# Designing a minibinder for a Lasius transposase-like domain

How does a small protein grip an exposed β-strand? The strand's backbone needs hydrogen-bond partners in the right register, its hydrophobic side chains need cover from water, and the charged residues nearby need solvent or a partner. That is the problem at this site on the transposable element P transposase-like GTP-binding insertion domain-containing protein from Lasius.

The target sequence, possibly one domain of the protein: MHPSNNLLQVYIFADAPHMLKLAKNHLLDHGFVYCGNIIDKKCFVLLLKLRVKDLTIVHKLTKQHLHVVGTGRQKVKFAAQLFSHTNAKAIKTCGKNGIAGFENWETLFYVLDLFDKWFDIFNSRTKYAKYAEAHAFGIEMEKQCKVLREMNKFITSMRVCGRNKLLPFQKGISLCCQSLPGLFKHLK

The starting 91-residue minibinder: QIRAFRFPLEDDGEPFDIYLVFVPSSGGVSVDALIDLAERALEYLLRFFDLDDDDRRERRARRFLSSVREYLERHEDRFRFDDELKFFFIS

Backbone model:
């Protein structure tokens, strides 16, 4: 997406909670392909089945998080809990301990952590109240813009398994990533 | 006050919303200029999602713009003085 200078007074955003829900549904239904790695439902199924003697593995999954049909499919809360730093850390721990099925843990951790950081940007009312004050704005804005650039690079590079083109939810996330930095600059 | 207008789209038959967020400029903006901007933003949006050849979507876009114009004309004086912006990212 090119710079939106021709749209300086109107900014276009997708509904971020619905984008996260759609991302979760596509991940569980089909999986993602990113840099030759497949990311899918299997790692989450394995997390649910783990009965590890080491009590250091903590995750936020239930069978309801992995339902691909029914009312749980529409719950943004389940998407936010699936795409959480807590689950990313659980996968990292499993991978570092050599647990079978977590060999691609570095990619899984990166992707889950990226969605967690991205959604946190769009989920915080308090952060936007602070953007009226230049001093609080500087360092956090740079970190947020880096996350937005990383998400935009990821979401435009990955594909839902079986699809050759970007899906609407990918375009919606990309749009959010491109629009928000411009809005930050406009708000002084 | 929030100046966000929803435009519904779908991903494989599942609905989601796009928001057009109008931000006041220091120079002020007429309703006609805002509608021109909204039209360009919507045309960009439809092309970005590969929907610009869909007659049904084009007719919905025209109805949407008419609704935006009616709102802006009804609230023209309030629109110029709202410097606060709030995002609807979670509801």
């Amino acid at each position: 997406m090119h710079p939106s200078n021709n749209l300086l007074q109107v900014y276009i955003f997708a509904d971020a909670p619905h984008m996260l829900k759609l991302a979760k549904n596509h991940l569980l239904d089909h999986g993602f392909v990113y840099c030759g790695n497949i990311i899918d439902k299997k790692c989450f199924v394995l997390l649910l089945k783990l009965r590890v003697k080491d009590l250091t593995i903590v995750h936020k999954l239930t069978k309801q998080h992995l339902h691909v049909v029914g009312t749980g499919r529409q719950k943004v809360k389940f998407a936010a809990q699936l795409f959480s730093h807590t689950n990313a850390k659980a996968i990292k721990t499993c991978g570092k301990n050599g647990i079978a099925g977590f060999e691609n843990w570095e990619t899984l951790f990166y992707v889950l952590d990226l969605f967690d950081k991205w959604f946190d940007i769009f989920n915080s009312r308090t952060k936007y109240a602070k953007y009226a004050e230049a001093h609080a704005f500087g360092i956090e804005m740079e970190k947020q813009c880096k996350v937005l650039r990383e998400m935009n690079k990821f979401i435009t590079s990955m594909r839902v398994c079986g699809r050759n083109k970007l899906l609407p939810f990918q375009k919606g996330i990309s749009l959010c990533c491109q629009s928000l930095p411009g809005l930050f600059k406009h708000l002084k | 006050q929030i100046r966000a207008f929803r435009f519904p789209l779908e991903d494989d038959g599942e609905p989601f919303d796009i928001y057009l967020v109008f931000v006041p400029s220091s120079g002020g903006v007429s309703v006609d200029a805002l509608i021109d901007l909204a039209e360009r933003a919507l045309e960009y949006l439809l092309r970005f999602f590969d929907l610009d050849d869909d007659d049904r979507r084009e007719r919905r876009a025209r109805r949407f713009l008419s609704s935006v114009r009616e709102y802006l004309e009804r609230h023209e004086d309030r629109f110029r003085f709202d410097d606060e912006l709030k995002f609807f990212f979670i509801s």

All structures and binding effects here come from computation rather than experiment.

At the start, binder Asp17, Tyr19 and Val21 pair their backbones with target Asp15, Phe13 and Tyr11. A binder helix sets Phe48 and Phe49 against target Lys171 and Leu175. Each round mutates the incumbent, the best design so far, and mutation codes always refer to the binder.

## Round 1

What does L37A+F89R do to predicted binding?

Result: It makes little difference, and the starting design remains the incumbent. Binder Ala37 touches target Leu8, where leucine covered Leu7, Gln9 and Val10. Binder Arg89 gives up the ring's packing on target Phe13 and Phe122. Neither original side chain appears essential here.

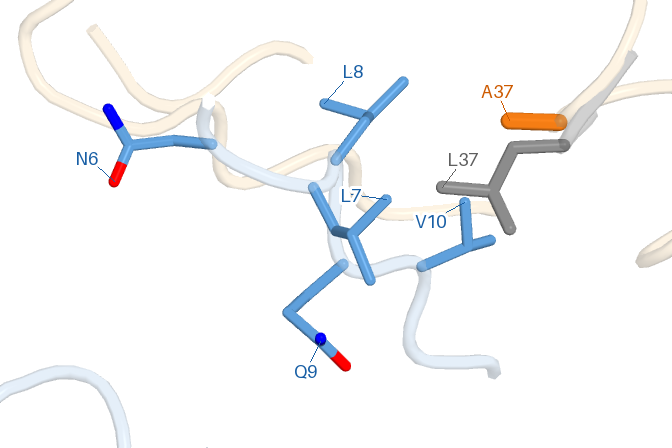
L37A beside target Leu7, Leu8, Gln9 and Val10, with the old side chain gray, the new one orange and target residues blue. These views use one predicted model apiece and draw its polar contacts as dashes; a bond that most other predictions lack is treated as absent in the text.

## Round 2

How does P15D+Y44T+D50H+F89Q compare with the incumbent?

Result: It scores below the incumbent and is dropped. Binder Asp15 gains a backbone hydrogen bond to target His18, but binder Thr44 leaves target Met1, and binder His50 loses the salt bridge to target Lys171. Binder Gln89 and Asp11 shed packing too. The cost may be shared among these losses.

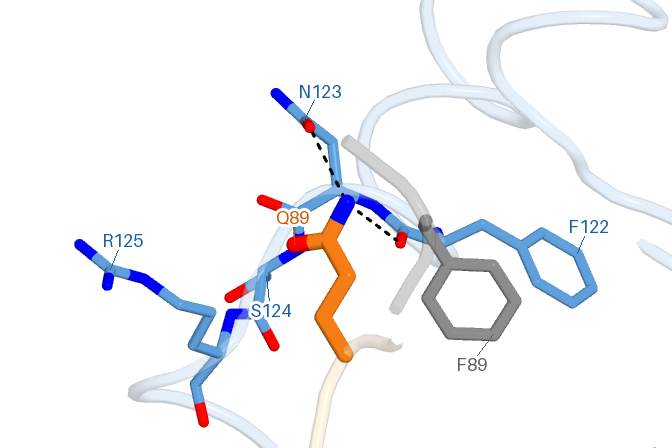
F89Q near target Phe122 and Arg125, with the old binder laid onto the new pose.

## Round 3

Is D11G+I18P+L37I+F87Y expected to help or hurt?

Result: It is expected to hurt badly and is discarded. The binder shifts, its Gly11 loses the hydrogen bonds to target His26 and Phe169, and its Tyr87 disengages, while its Ile37 still meets target Val10. Binder Asp17 no longer pairs with target Asp15, plausibly because the neighbouring proline distorts the strand.

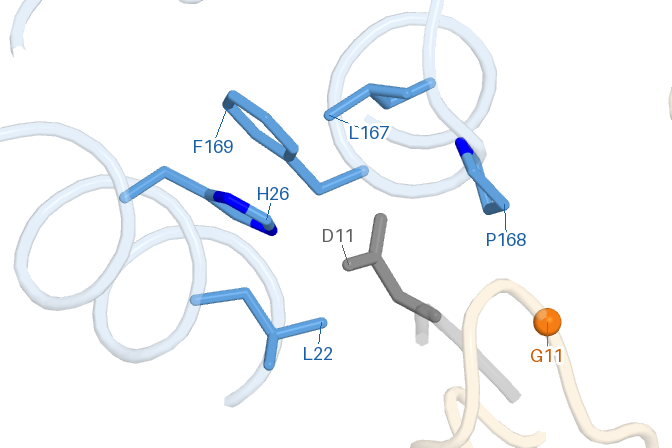
D11G with target Leu22, His26, Pro168 and Phe169.

## Round 4

What follows from F22E+F89I?

Result: A large predicted loss, so the incumbent stays. Binder Glu22 still lies against target Val10, while binder Ile89 has no lasting contact. Since round 1 tolerates losing binder Phe89, suspicion falls on placing a carboxylate against valine, though that change is not tested alone.

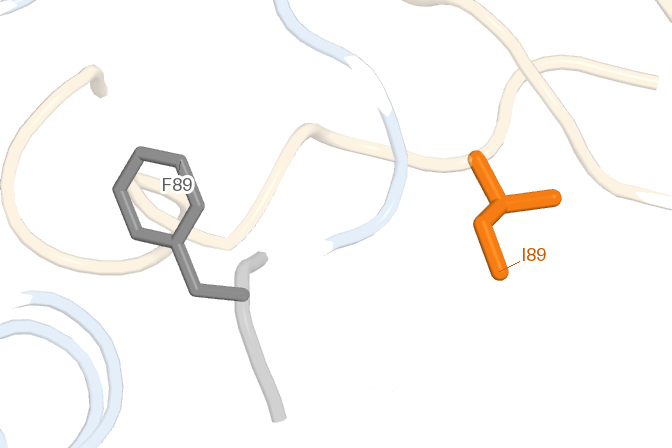
F89I, with the old binder laid onto the new pose and no target residue near enough to draw.

## Round 5

Where does S25R+A41K rank?

Result: It is about level with the incumbent and is not kept. Binder Arg25 reaches target His186, and binder Lys41 covers target Val10 as well as Ile12. Lysine's long hydrocarbon stem may suit this patch, but the added contacts bring no clear benefit.

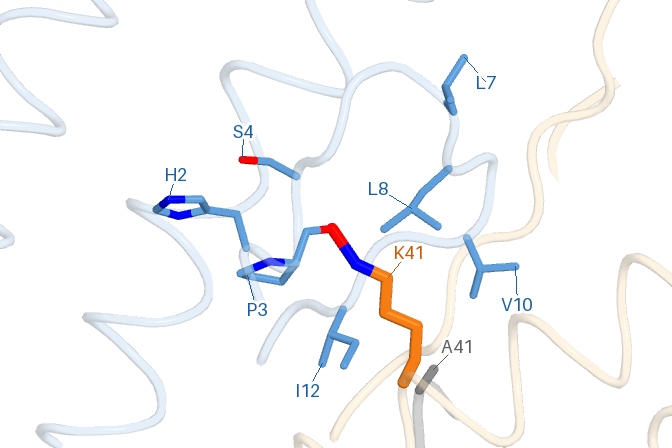
A41K near target Val10 and Ile12.

## Round 6

How does D11A+V23P fare?

Result: It is predicted to improve binding and becomes the incumbent. Binder Ala11 gives up hydrogen bonds to target His26 and Phe169, keeping only its packing on Pro168. Binder Pro23, which has no amide hydrogen, loses the backbone bond to target Gln9 but rests against Gln9, Tyr11 and His186.

As the binder shifts, its Val21 reaches target Leu183 and its Pro15 backbone bonds to target His18, while salt bridges to target Arg73 and Arg163 break. A better overall fit may outweigh the lost polar contacts, but neither mutation can be credited alone.

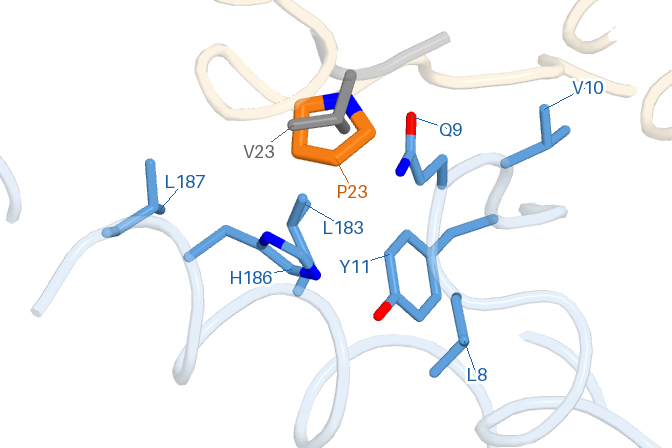
V23P with target Gln9, Tyr11 and His186.

## Round 7

What is the predicted effect of A38N+A41N?

Result: The pair scores far below the incumbent and is dropped. Binder position 38 stays out of steady contact. Binder Asn41 only grazes target Val10 and Ile12, whereas alanine sat against Ile12, and the binder shifts. Asparagine is polar and a poor helix former, so it may unsettle both the helix and its packing.

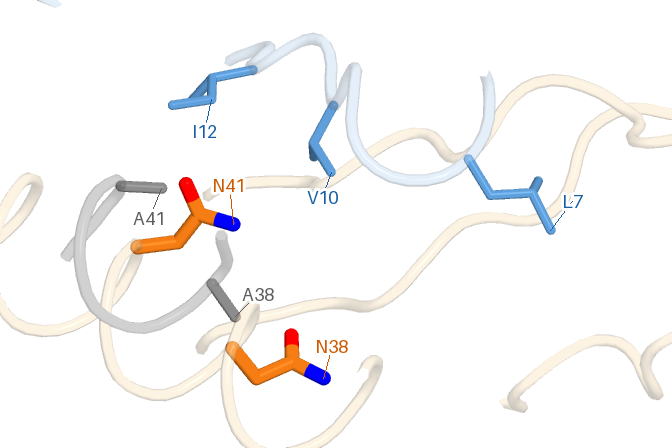
A38N+A41N near target Leu7, Val10 and Ile12.

## Round 8

Does A11Y+V21Q+F88Y+S91E change the prediction?

Result: It brings a large predicted loss and is set aside. In a shifted pose, binder Gln21 keeps its strand pairing but loses target Leu183, and binder Tyr88 leaves target Phe13 and Phe122. Binder Tyr11 still meets target Pro168, and binder position 91 remains free. Reduced hydrophobic cover is a plausible cause.

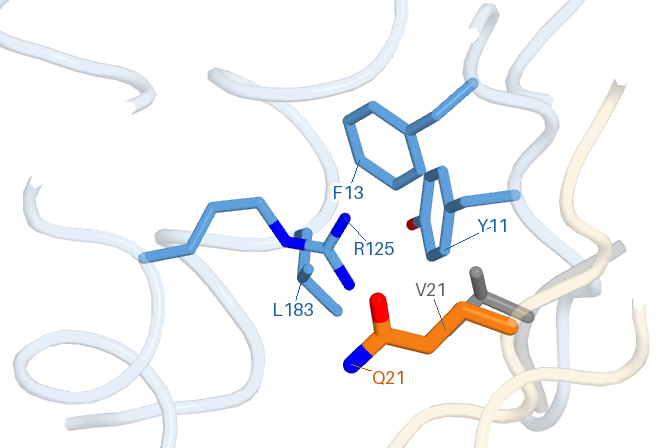
V21Q with target Tyr11, Phe13 and Leu183.

## Round 9

What comes of E14D+F87L?

Result: Predicted binding is essentially unchanged, and the incumbent stays. The shorter binder Asp14 still touches target Leu22. Binder Leu87 loses the ring's contact with target Pro17, while binder Ser25 and Ser26 gain hydrogen bonds to target Gln9. These changes may be minor or may cancel.

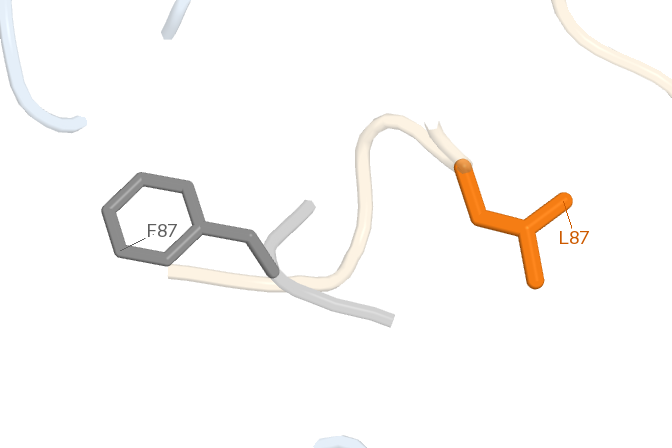
F87L, with the old binder laid onto the new pose and no target residue within drawing range.

## Round 10

How does I18L+F22L+F49Y+F89Y score?

Result: Far below the incumbent, so it is discarded. Binder Leu18 and Leu22 retain target Ala14 and Val10, respectively. Binder Tyr49 adds contact with target Leu175 and a hydrogen bond to the Gly172 backbone. However, binder Tyr89 leaves target Leu183 and binder Phe88 leaves target Phe13. These mixed changes do not explain so large a drop.

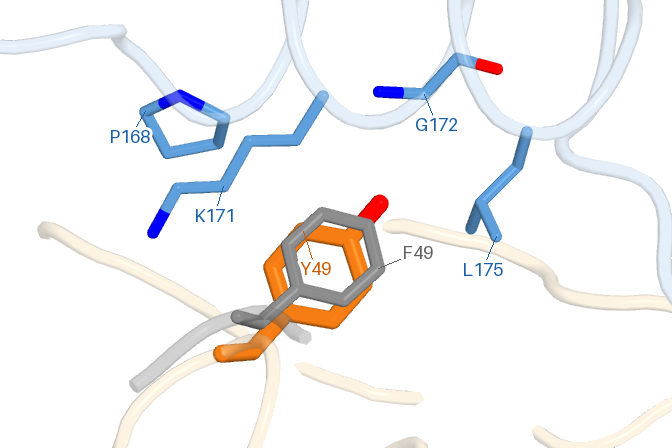
F49Y with target Pro168, Lys171, Gly172 and Leu175.

## Round 11

What is expected of D12G+F22W+F48Y+F87Y?

Result: It is predicted to impair binding and is not kept. Binder Tyr48 gains hydrogen bonding to target Lys171, and binder Trp22 stays on target Val10. Yet binder Gly12 nearly loses target Pro168, binder Tyr87 leaves target Pro17, and packing on target Phe13 and Leu183 thins. The new bonds apparently fail to compensate.

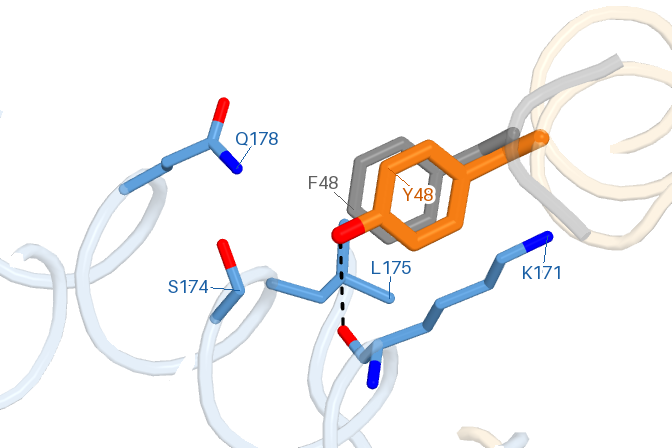
F48Y beside target Lys171 and Leu175.

## Round 12

Is D17E+F88W a predicted gain, a loss or neither?

Result: A predicted loss, leaving the incumbent in place. Binder Glu17 keeps its backbone pairing with target Asp15 and no longer holds a like charge close to it, which should be favorable. Binder Trp88, however, loses target Phe13 and Phe122, making the bulkier ring the likelier cause.

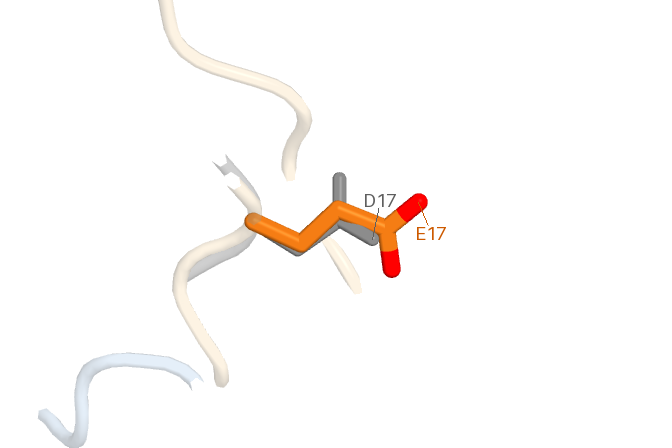
D17E, with no target residue close enough to draw.

## Round 13

What happens with F16K+I18M+F49V+D50S?

Result: It is expected to hurt severely and is dropped. The binder cannot be placed reliably, so its new contacts are unknown. In the incumbent, binder Phe16 and Phe49 both cover target Pro168, binder Ile18 meets target Ala14, and binder Asp50 forms a salt bridge with target Lys171. Replacing them together probably removes too much support.

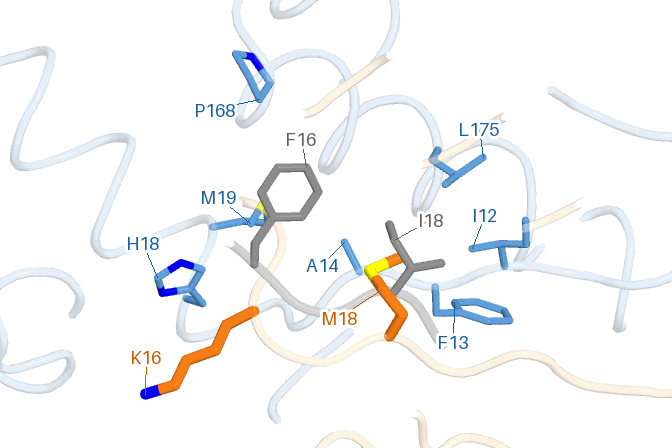
F16K+I18M with target Phe13, Ala14, His18, Met19 and Pro168.

## Round 14

Where does L37Y+A41D+L45A+F49M stand?

Result: It scores below the incumbent and is set aside. Binder Tyr37 settles against target Gln9 and Val10, and binder Met49 extends to target Gly172 and Leu175. But binder Asp41 brings charge against target Val10 and Ile12, while binder Ala45 offers less bulk nearby. Poorly matched chemistry may outweigh the wider contact.

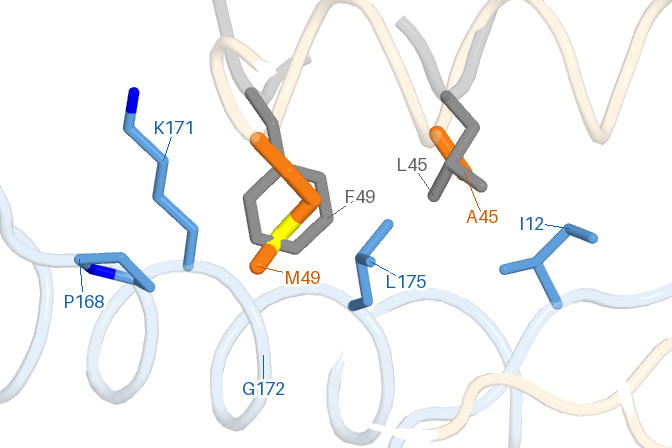
L45A+F49M with target Ile12, Pro168, Lys171 and Leu175.

## Round 15

How is I18V+V21A+F48K+F49I predicted to affect binding?

Result: It is predicted to impair binding greatly, and the incumbent stays. Binder Ala21 retains its strand pairing, but binder Val18 only brushes the target strand. Binder Lys48 and Ile49 lose target Leu175 and Pro168, respectively. The binder shifts, breaking its salt bridge to target Lys171. Backbone pairing seems insufficient without hydrophobic bulk around it.

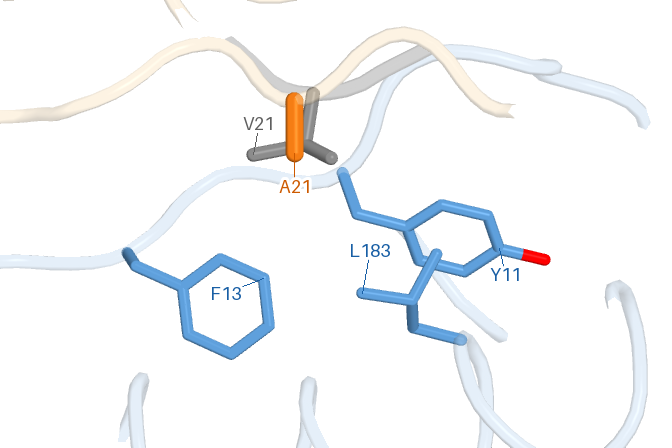
V21A with target Tyr11, Phe13 and Leu183.

## Round 16

What does I2L+D12E+F22Q+F89H yield?

Result: A large predicted loss, so it is discarded. Binder Leu2 gains packing on target Leu187, and binder Glu12 forms a salt bridge with target Arg163. Meanwhile the pose moves, binder Gln22 leaves target Val10, and binder His89 leaves target Leu183. As in round 4, a polar residue at binder position 22 is a plausible contributor.

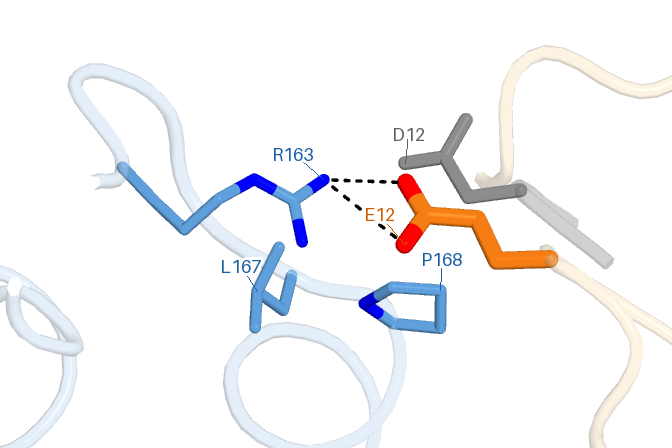
D12E with target Arg163, Leu167 and Pro168.

## Round 17

How does D12E+L20F+L37A+D52P compare?

Result: It scores above the incumbent and replaces it. Binder Glu12, longer than aspartate, reaches target Arg163 for a salt bridge while staying on Pro168. Binder Phe20 spans target Val10 and Ile12, where leucine met only Val10. Binder Ile18 also gains target Ile12 as binder Ala41 loses it. Binder position 37 remains marginal, and position 52 still has no lasting contact.

Fuller cover of the strand and the charge pair are plausible reasons, but neither is isolated, and the same salt bridge does not rescue round 16.

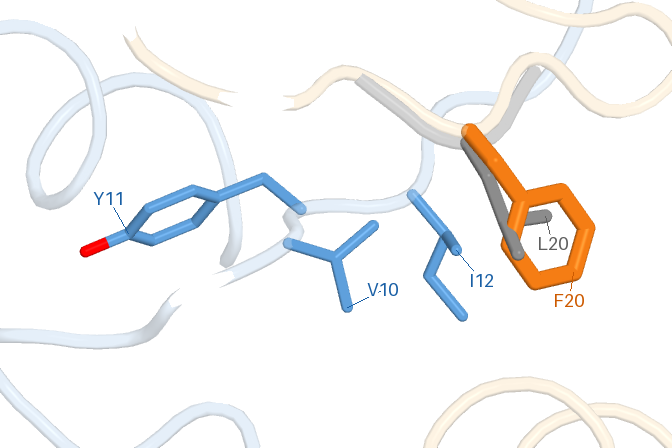
L20F with target Val10, Tyr11 and Ile12.

## What this target wants

The best design carries D11A+V23P from round 6 and D12E+L20F+L37A+D52P from round 17, and it scores far above the start in predicted binding.

Its sequence: QIRAFRFPLEAEGEPFDIYFVFPPSSGGVSVDALIDAAERALEYLLRFFDLPDDDRRERRARRFLSSVREYLERHEDRFRFDDELKFFFIS

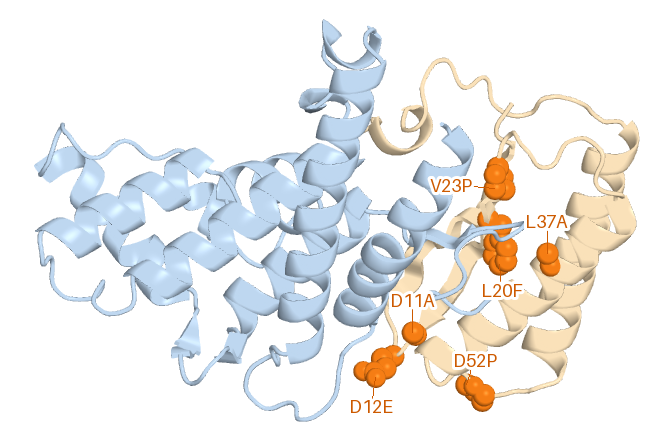
The final complex, with the target pale blue, the binder pale orange and side chains that differ from the start as orange spheres.

The predictions favor a paired strand with hydrophobic cover. In the confidently modelled final interface, binder Asp17, Tyr19 and Val21 supply the backbone bonds, while binder Ile18, Phe20, Val21 and Phe22 together cover target Val10, Ile12, Phe13 and Ala14. Just past the strand, binder Pro23 fits against target Tyr11, Leu183 and His186.

Around target Pro168, Lys171 and Leu175, the favored binder keeps phenylalanines at positions 16, 48 and 49, with a small alanine at 11. Acidic binder residues at 12 and 50 pair with target Arg163 and Lys171. Binder Phe88 covers target Phe13, a contact that neither tyrosine nor tryptophan retains.

Because every round combines mutations, the cautions are inferences. The predictions argue against proline within the paired stretch, polar residues at binder positions 21 and 22, short polar residues at 41, and stripping several hydrophobic contacts at once. They favor adding hydrogen bonds or salt bridges only where the surrounding packing survives.